Biochemist: The target is the ATP-dependent Clp protease adapter protein ClpS from Actinomycetes.

Its sequence is: MTTPVATEQTQVEPAGAEVGAEDSPWQTVVWNDPVNLMSYVTYVFQKLFGYSRDHATKLMLDVHHKGRATVSSGSREKVEADVTRLHAAGLWATMEKA

The starting antibody Fv is: VH: DVQLQESGPSLVKPSQTLSLTCSVTGDSIKSNSWSWIRKFPGNRLEYMGYVEYDGSTNYNPSLKSRISITRDTSKNQYYLDLNSVTTEDTATYYCANHPQVYWGQGTLVTVSA VL: DIVLTQSPATLSVTPGNSVSLSCRASQSILTGLHWYQQKSHESPRLLIKYVSNLMSGIPSRFSGSGSGTDFTLSINSVETEDFGMYFCQQWTGSSTTFGGGTKLEIK

In silico complex, binder last:
Amino acid sequence: MTTPVATEQTQVEPAGAEVGAEDSPWQTVVWNDPVNLMSYVTYVFQKLFGYSRDHATKLMLDVHHKGRATVSSGSREKVEADVTRLHAAGLWATMEKA
Amino acid sequence: DVQLQESGPSLVKPSQTLSLTCSVTGDSIKSNSWSWIRKFPGNRLEYMGYVEYDGSTNYNPSLKSRISITRDTSKNQYYLDLNSVTTEDTATYYCANHPQVYWGQGTLVTVSA
Amino acid sequence: DIVLTQSPATLSVTPGNSVSLSCRASQSILTGLHWYQQKSHESPRLLIKYVSNLMSGIPSRFSGSGSGTDFTLSINSVETEDFGMYFCQQWTGSSTTFGGGTKLEIK
């Protein structure tokens, strides 16, 4: 007797999914940087993630006050790409499993 | 600019607790994360851990049973306690922000009978 | 844990020549690799964050490259103020480790 094994690829939320309302396996974390301007950080969040100015500003303020913020979530591959783009923009970014 | 300054004893006896203070100026330790790093004789650096804005900590697993990082936000200071020291804990101890962009000048602590 | 292996341990160079310093990670750290310089009697100084992002005030003769497990710090035309220790550091989430260092000294 053999049991067939069905392989299903689990779809992860697209880039730009809302943080905190969705079950995502990985998170992108940005850390505070004493060198970068707050306005630059806000701009990067808007440019890379398509966030509104208000949303990007809230995330930037969390980075500034708390020292870090989760700025995106999704599959490992999506979050690795997000982290890489943030590094290229000169920001401190790490990834962690949710 | 942010400035960090280590202070504490330069000599500690084996089996005692090594206790250091980092005094921070130019920023509030209520924000961000703040770390300790040490450099052994032979120039090896070891990351020890950090304390976050809310007092949460992250420690190097090799030190987890012996290390405590705390803070006093009213004094704008944070602290390193390392228990049960041996001569192998002789090192220059640095405080720094996290990520480590600004560093203190370092303080040599010798553990000797 | 992630181990960073730096080579060579000591590098002797005549000022004006170019050098490359190697840092190898025991597992992929993507681009999470940073470089510090420490001169005698000084605190470490961050030169480059995330492989290739040169910090403000660091001379352009310094550059970095690599990804995954293999990383290089390059110094074009070494100057006398460049002698000292160089450390790589990884920071990927909650793990932070330093390499063993490379001593850059005058030949």
């Amino acid at each position: 007797m053999t049991t067939p094994v069905a392989t299903e690829q689990t779809q992860v939320e697209p880039a730009g999914a809302e943080v905190g309302a969705e079950d995502s396996p990985w998170q992108t974390v940005v850390w505070n940087d004493p060198v970068n301007l707050m306005s630059y950080v806000t701009y990067v969040f808007q440019k890379l993630f398509g966030y509104s100015r208000d949303h990007a500003t809230k995330l930037m303020l969390d980075v500034h006050h708390k020292g870090r913020a989760t700025v995106s979530s999704g599959s490992r591959e999506k979050v690795e790409a997000d982290v890489t783009r943030l590094h290229a923009a000169g920001l401190w970014a790490t990834m962690e499993k949710a | 600019d942010v400035q960090l300054q280590e202070s504490g004893p330069s000599l500690v006896k084996p089996s005692q607790t090594l206790s250091l203070t980092c005094s921070v100026t130019g920023d509030s330790i209520k924000s961000n994360s703040w770390s300790w790093i040490r450099k052994f004789p032979g120039n090896r650096l070891e990351y020890m851990g950090y304390v976050e804005y809310d007092g949460s900590t992250n420690y190097n697993p090799s030190l987890k049973s012996r290390i405590s990082i705390t803070r006093d936000t009213s004094k704008n200071q944070y602290y390193l306690d390392l228990n049960s020291v041996t001569t192998e804990d002789t090192a220059t101890y640095y405080c720094a922000n996290h990520p480590q962009v600004y560093w203190g000048q370092g303080t040599l602590v010798t553990v000797s009978a | 844990d992630i181990v960073l292996t730096q080579s060579p341990a000591t590098l002797s160079v005549t000022p004006g020549n170019s050098v490359s310093l190697s840092c190898r990670a025991s597992q992929s750290i993507l681009t999470g690799l940073h470089w510090y310089q420490q001169k005698s009697h000084e605190s470490p100084r961050l030169l480059i964050k995330y492989v290739s992002n040169l910090m403000s005030g660091i001379p352009s003769r310094f550059s970095g490259s690599g990804s995954g497990t293999d990383f290089t710090l390059s110094i074009n035309s070494v100057e006398t103020e460049d002698f000292g220790m160089y450390f790589c550091q990884q920071w990927t989430g909650s793990s932070t480790t330093f390499g063993g260092g490379t001593k850059l000294e005058i030949k």

Structural biologist: Every structure and change in binding described here is a prediction rather than a measurement.

Biochemist: Numbering sequentially along each chain, what does lysine in place of heavy Val101 do?

Structural biologist: The design is inferior by the score to the starting antibody, which remains our reference. In CDR-H3, valine rests against the target's Pro34 and Trp92. Lysine meets target Val35 instead, and heavy Ser31 loses a hydrogen bond to the target's backbone. A long, charged side chain probably suits this nonpolar patch poorly.

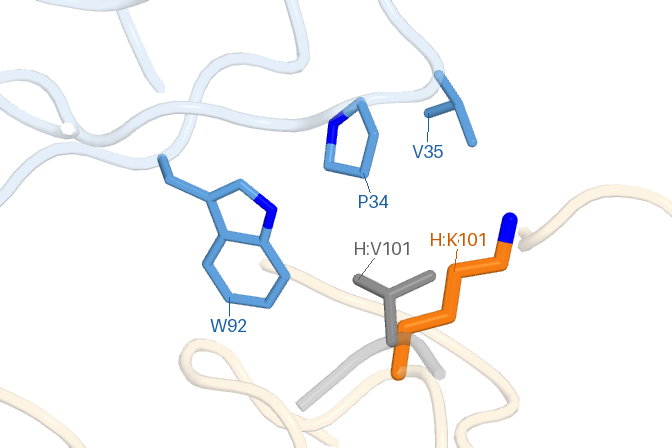
Lysine (orange) in place of heavy Val101 (gray), with target Pro34, Val35 and Trp92 in blue. Only one of the repeated predictions is pictured each time, with dashes for its possible hydrogen bonds; a bond that most other predictions lack is treated as absent in the text.

Biochemist: And alanine in place of heavy Pro99, in the same loop?

Structural biologist: That is far inferior by the score. Proline lies against the target's Trp31 and Trp92, whereas alanine only grazes the surface. Heavy Val101 and light Leu46 also lose target Trp92, so proline may both fill space and hold the loop in shape.

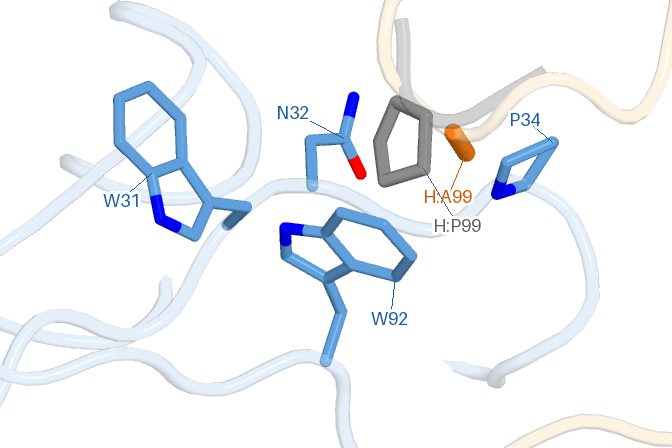
Alanine in place of heavy Pro99, near target Trp31, Asn32, Pro34 and Trp92.

Biochemist: What about arginine in place of heavy Lys30, with tryptophan in place of light Tyr50?

Structural biologist: By the score this design is superior, and it becomes the reference. Heavy position 30, in CDR-H1, hardly reaches target His65 either way. In CDR-L2, tryptophan keeps tyrosine's packing against target His87, Leu91 and Trp92, adds Ala93, and hydrogen-bonds to the backbone of Leu91 rather than Ala93. Light Thr92 gains a backbone hydrogen bond with target Met95, though heavy Pro99 loses target Trp31. The contacts point toward the light chain, but the replacements come together, so neither earns the credit alone.

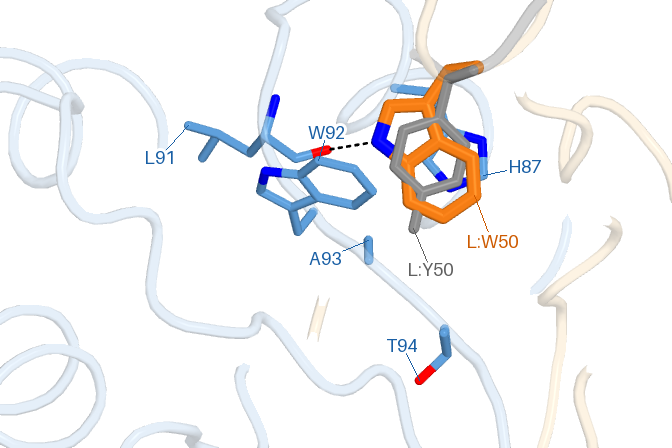
Tryptophan in place of light Tyr50, beside target His87, Leu91, Trp92 and Ala93.

Biochemist: Does reversing the charge matter, with aspartate in place of heavy Arg30?

Structural biologist: The score is about level, and the reference keeps arginine. Both residues merely brush target His65, which suggests that charge matters little at this edge.

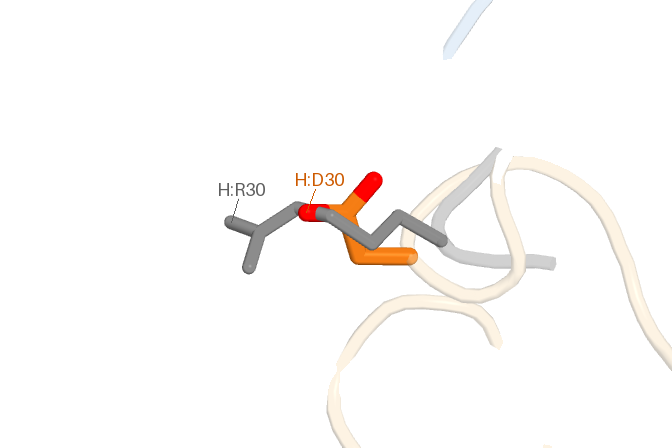
Aspartate in place of heavy Arg30, with no target residue close enough to draw.

Biochemist: How about tryptophan in place of heavy Pro99 and methionine in place of heavy Val101?

Structural biologist: The pair is far inferior by the score. Both positions keep target Trp92 and gain contacts: tryptophan reaches target Trp31 and hydrogen-bonds to the backbone of Asn32, while methionine adds target Pro34 and Val35. However, heavy Tyr50 loses target Trp31, and light Trp91 loses both target tryptophans. The added bulk may displace packing that matters more.

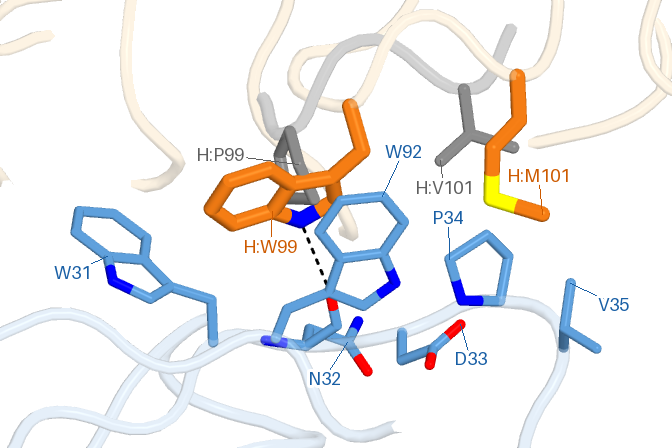
Tryptophan and methionine in place of heavy Pro99 and Val101, with target Trp31, Asn32, Pro34, Val35 and Trp92.

Biochemist: What happens with aspartate in place of heavy His98?

Structural biologist: By the score, it is far inferior to the reference. This CDR-H3 histidine leans on target Trp31, while aspartate finds no lasting contact. Heavy Tyr50 also loses that tryptophan, and the light chain's bond to target Met95 goes. A short carboxylate is probably a poor substitute for a ring beside an aromatic surface.

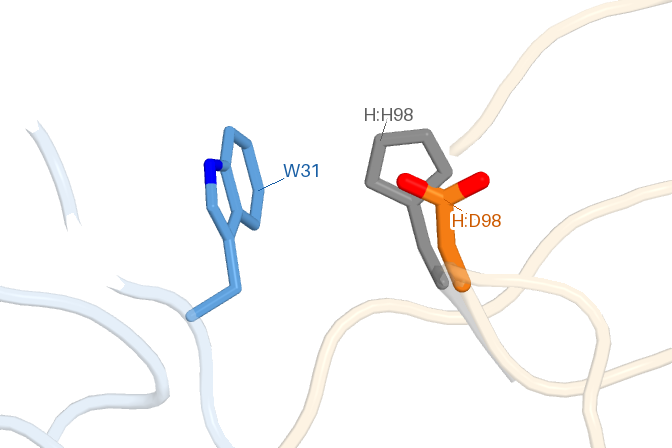
Aspartate in place of heavy His98, with target Trp31.

Biochemist: Suppose we have valine in place of heavy Ser31 and tyrosine in place of light Trp50?

Structural biologist: That design is inferior by the score. In CDR-H1, valine still touches target His65 but lacks serine's backbone hydrogen bond with Gly67. Tyrosine bonds to the backbone of target Ala93 again, but packs against neither Leu91 nor Ala93, and light Thr92 loses its bond to target Met95. Either replacement could be responsible.

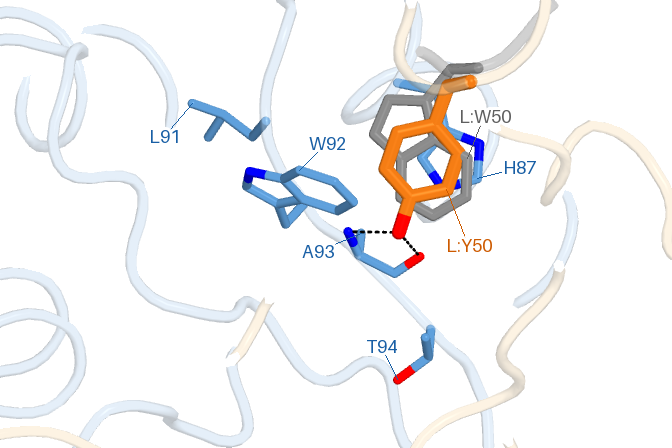
Tyrosine in place of light Trp50, near target His87, Leu91, Trp92 and Ala93.

Biochemist: And threonine in place of heavy Val101, with asparagine in place of light Leu30?

Structural biologist: Together they are far inferior by the score. Valine's packing against target Trp92 dwindles to a glancing touch, as does that of the CDR-L1 leucine against target Glu80. Both replacements add polarity at similar size, so lost nonpolar contact is a plausible cause, though their shares cannot be separated.

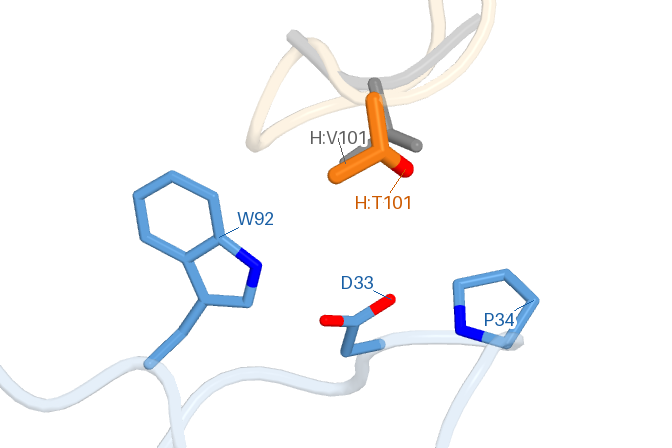
Threonine in place of heavy Val101, with target Asp33, Pro34 and Trp92.

Biochemist: In CDR-L3, what does isoleucine in place of light Trp91 give?

Structural biologist: A design that is inferior by the score. The broad indole spans the target's Trp31, Trp92 and Thr94, whereas isoleucine only skims Thr94. Light Thr31 and heavy Pro99 gain contacts, but others go, including the bond to target Met95. Being hydrophobic is apparently not enough here.

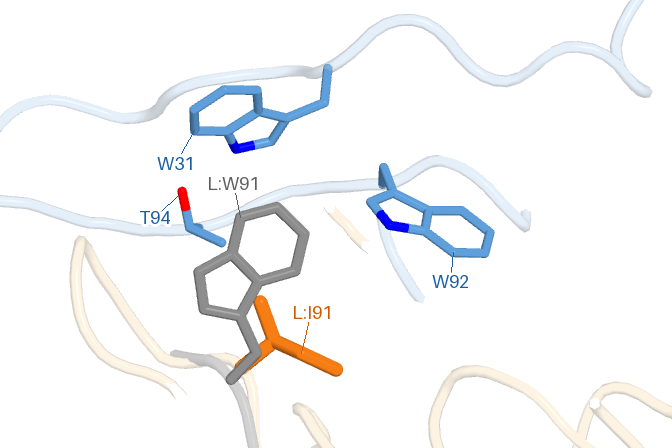
Isoleucine in place of light Trp91, with target Trp31, Trp92 and Thr94.

Biochemist: And tyrosine in place of light Trp91?

Structural biologist: Against the reference, it is far inferior by the score. Tyrosine retains target Trp92 and Thr94 but loses Trp31, which heavy Pro99 picks up. Both replacements here lose that contact, suggesting the indole's reach matters. The contacts do not explain why tyrosine costs more than isoleucine.

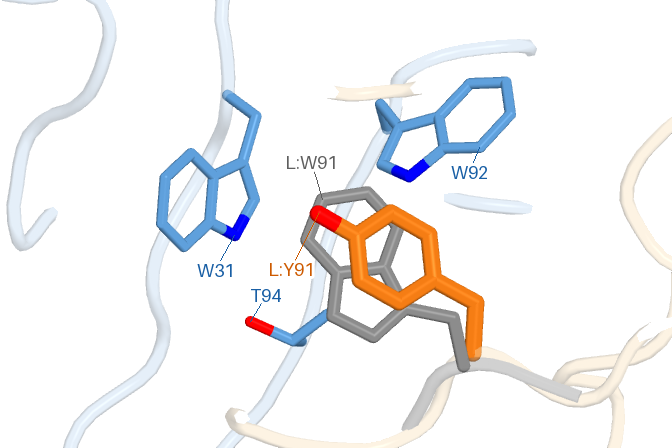
Tyrosine in place of light Trp91, with the old binder laid onto the new pose beside target Trp31, Trp92 and Thr94.

Biochemist: What comes of asparagine in place of light Gly32?

Structural biologist: The score marks it as inferior. This CDR-L1 glycine scarcely meets target His87. Asparagine adds only a faint touch on target Ala93, while light Thr92 loses its bond to target Met95. A side chain here may disturb how the neighboring loop sits.

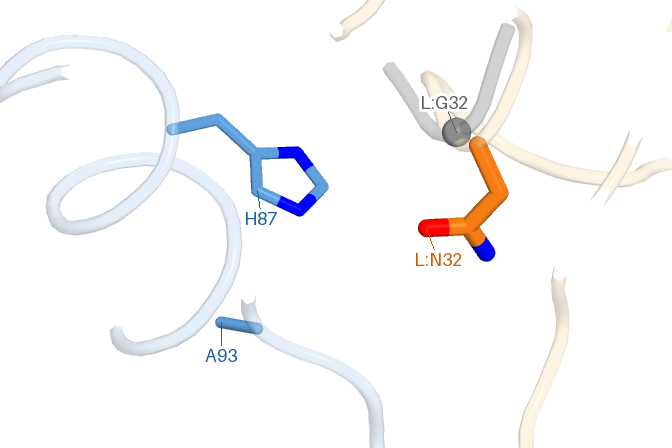
Asparagine in place of light Gly32, near target His87 and Ala93.

Biochemist: How does CDR-H3 respond to lysine in place of heavy Asn97 and phenylalanine in place of heavy Tyr102?

Structural biologist: The result is inferior by the score. Lysine gives up asparagine's marginal contact with target Pro34, while phenylalanine packs against that proline as tyrosine does. These small differences neither explain the outcome nor single out a replacement.

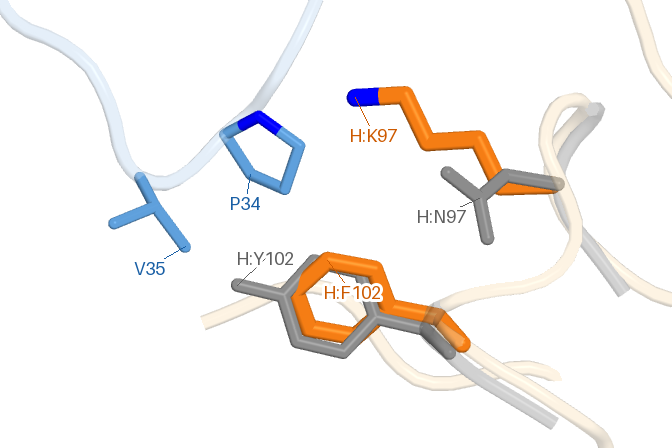
Phenylalanine and lysine in place of heavy Tyr102 and Asn97, with target Pro34 and Val35.

Biochemist: What about asparagine in place of light Trp50?

Structural biologist: This design is far superior by the score and becomes the reference. Asparagine gives up tryptophan's packing against target Leu91, Trp92 and Ala93, but stays against His87 and hydrogen-bonds to the backbones of both His87 and Leu91. Light Thr31 gains packing and a backbone hydrogen bond with target His87, and light Thr92 now packs against target Met95, although heavy Val101 loses target Trp92. My inference is that a small amide satisfies the exposed backbone near the end of this target helix and lets the light chain settle more snugly than either aromatic ring does.

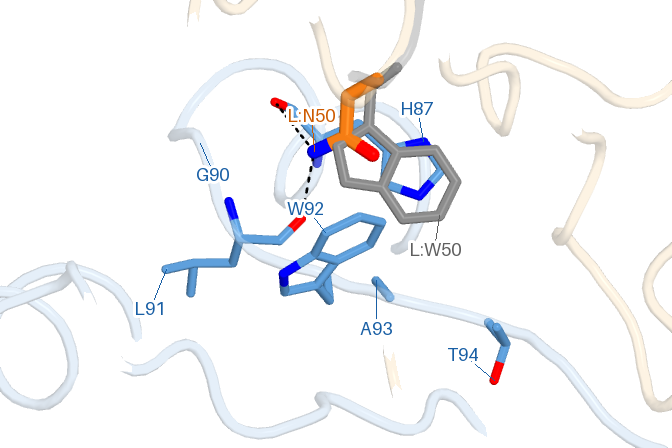
Asparagine in place of light Trp50, beside target His87, Gly90, Leu91, Trp92 and Ala93.

Biochemist: And leucine in place of heavy Tyr50, with isoleucine in place of light Thr31?

Structural biologist: By the score, the combination is far inferior. In the reference, the CDR-H2 tyrosine rests on target Trp31 and the CDR-L1 threonine hydrogen-bonds to target His87. Removing the ring or the threonine hydroxyl could hurt, but this design cannot be placed reliably on the target, so its contacts are unknown.

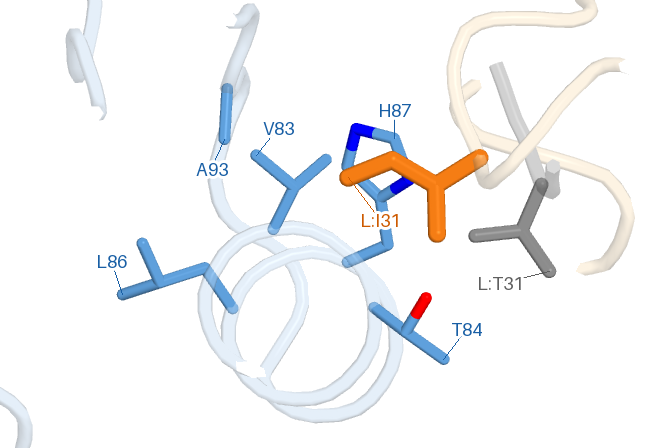
Isoleucine in place of light Thr31, laid onto the earlier design's pose near target Val83, Thr84 and His87.

Biochemist: What follows from serine in place of heavy Asn32 and glycine in place of light Met55?

Structural biologist: The score is essentially unchanged, so neither is carried forward. Serine keeps the backbone hydrogen bond with target His65 but drops asparagine's contacts with target Asn32 and Gly67. Glycine loses only a slight touch on target Val35, and heavy Val101 regains target Trp92. The lost contacts may be dispensable, or the changes may offset each other.

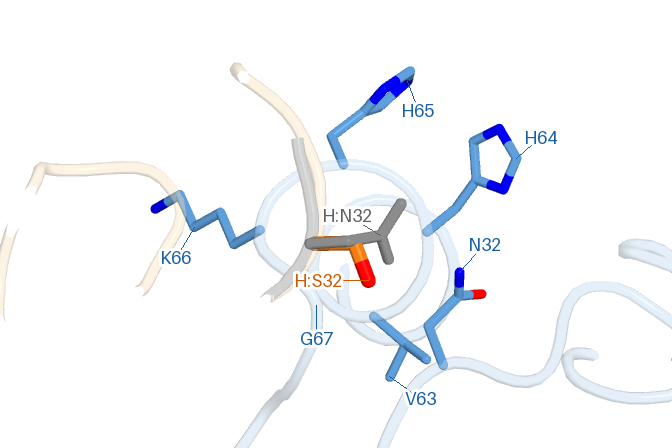
Serine in place of heavy Asn32, with target Asn32, His65 and Gly67.

Biochemist: How about threonine in place of heavy Ser31 and leucine in place of heavy Tyr53?

Structural biologist: They are roughly tied with the reference by the score, and it stays as it is. Threonine trades packing against target His65 for a backbone hydrogen bond to target Asn32. Leucine, in CDR-H2, keeps target Lys66 and adds Gly67. Heavy Asn32 loses several contacts, while light Leu30 gains target Val83. This edge seems to accept alternative arrangements.

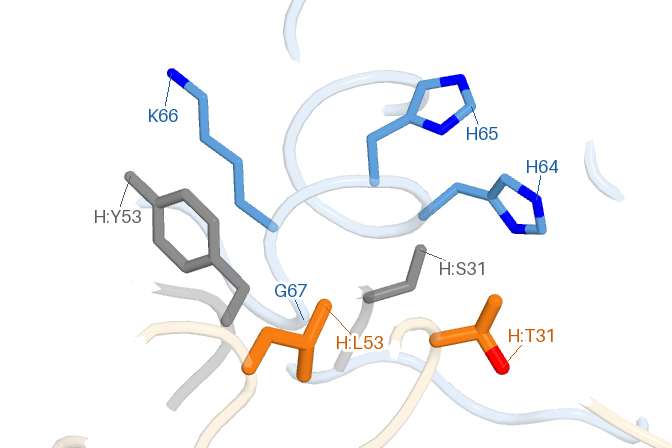
Leucine and threonine in place of heavy Tyr53 and Ser31, near target His65, Lys66 and Gly67.

Biochemist: What does aspartate in place of heavy Ser33 do?

Structural biologist: It is inferior by the score. This CDR-H1 serine grazes target Trp31 and Lys66. Aspartate also brushes target Gly67 and Arg68 but forms no salt bridge, and heavy Ser31 and Asn32 lose packing. The charge may unsettle the loop without finding a partner, despite the basic residues nearby.

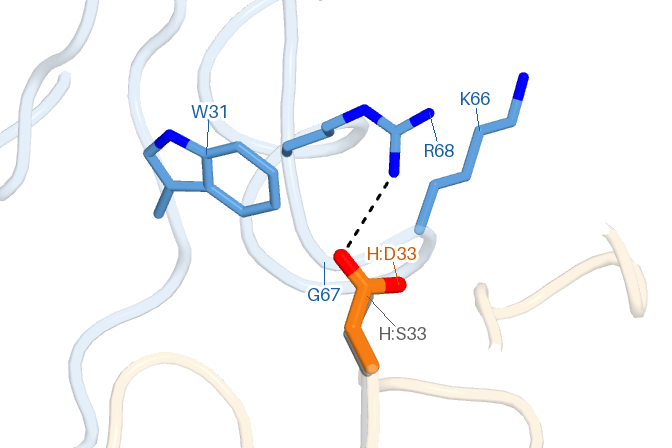
Aspartate in place of heavy Ser33, with target Trp31, Lys66, Gly67 and Arg68.

Biochemist: Which design is best overall?

Structural biologist: The one with arginine in place of heavy Lys30 and asparagine in place of light Tyr50. It is far superior to the start by the score, and its interface is predicted with confidence.

Its sequence is: VH: DVQLQESGPSLVKPSQTLSLTCSVTGDSIRSNSWSWIRKFPGNRLEYMGYVEYDGSTNYNPSLKSRISITRDTSKNQYYLDLNSVTTEDTATYYCANHPQVYWGQGTLVTVSA VL: DIVLTQSPATLSVTPGNSVSLSCRASQSILTGLHWYQQKSHESPRLLIKNVSNLMSGIPSRFSGSGSGTDFTLSINSVETEDFGMYFCQQWTGSSTTFGGGTKLEIK

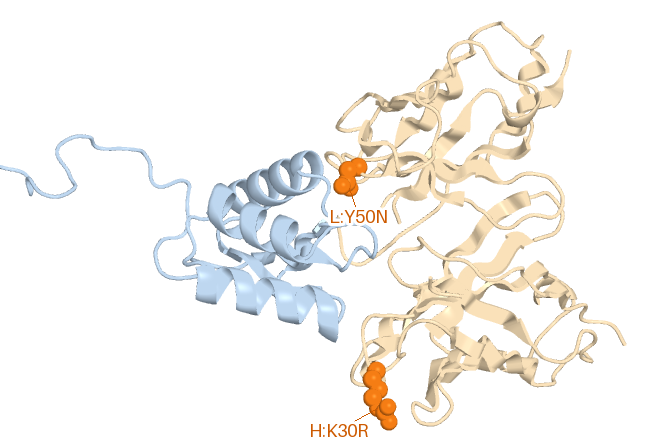
The whole final complex, with the target pale blue, the binder pale orange and side chains that differ from the start as orange spheres.

Biochemist: So what does this target want from a binder?

Structural biologist: The predictions favor rings around the target's Trp31 and Trp92, especially light Trp91, heavy His98 and heavy Pro99, each supported by single replacements. Heavy Tyr50 joins that cluster, and nonpolar heavy Val101 and aromatic heavy Tyr102 cover target Pro34. Near target His87 they favor small hydrogen-bonding side chains, above all asparagine at light position 50, alongside light Thr31, with glycine kept at light position 32. The best design also has light Thr92 bonded to target Met95 and salt bridges from heavy Glu52 to target Arg68 and light Lys49 to target Asp33, though no replacement probes these positions directly.

Heavy position 30 appears tolerant, as, less certainly, do heavy 31, 32 and 53. The predictions argue against crowding CDR-H3, shrinking the central rings, or putting aspartate at heavy 33 or 98 or lysine at heavy 101. They favor side chains that fit while leaving their neighbors' contacts in place.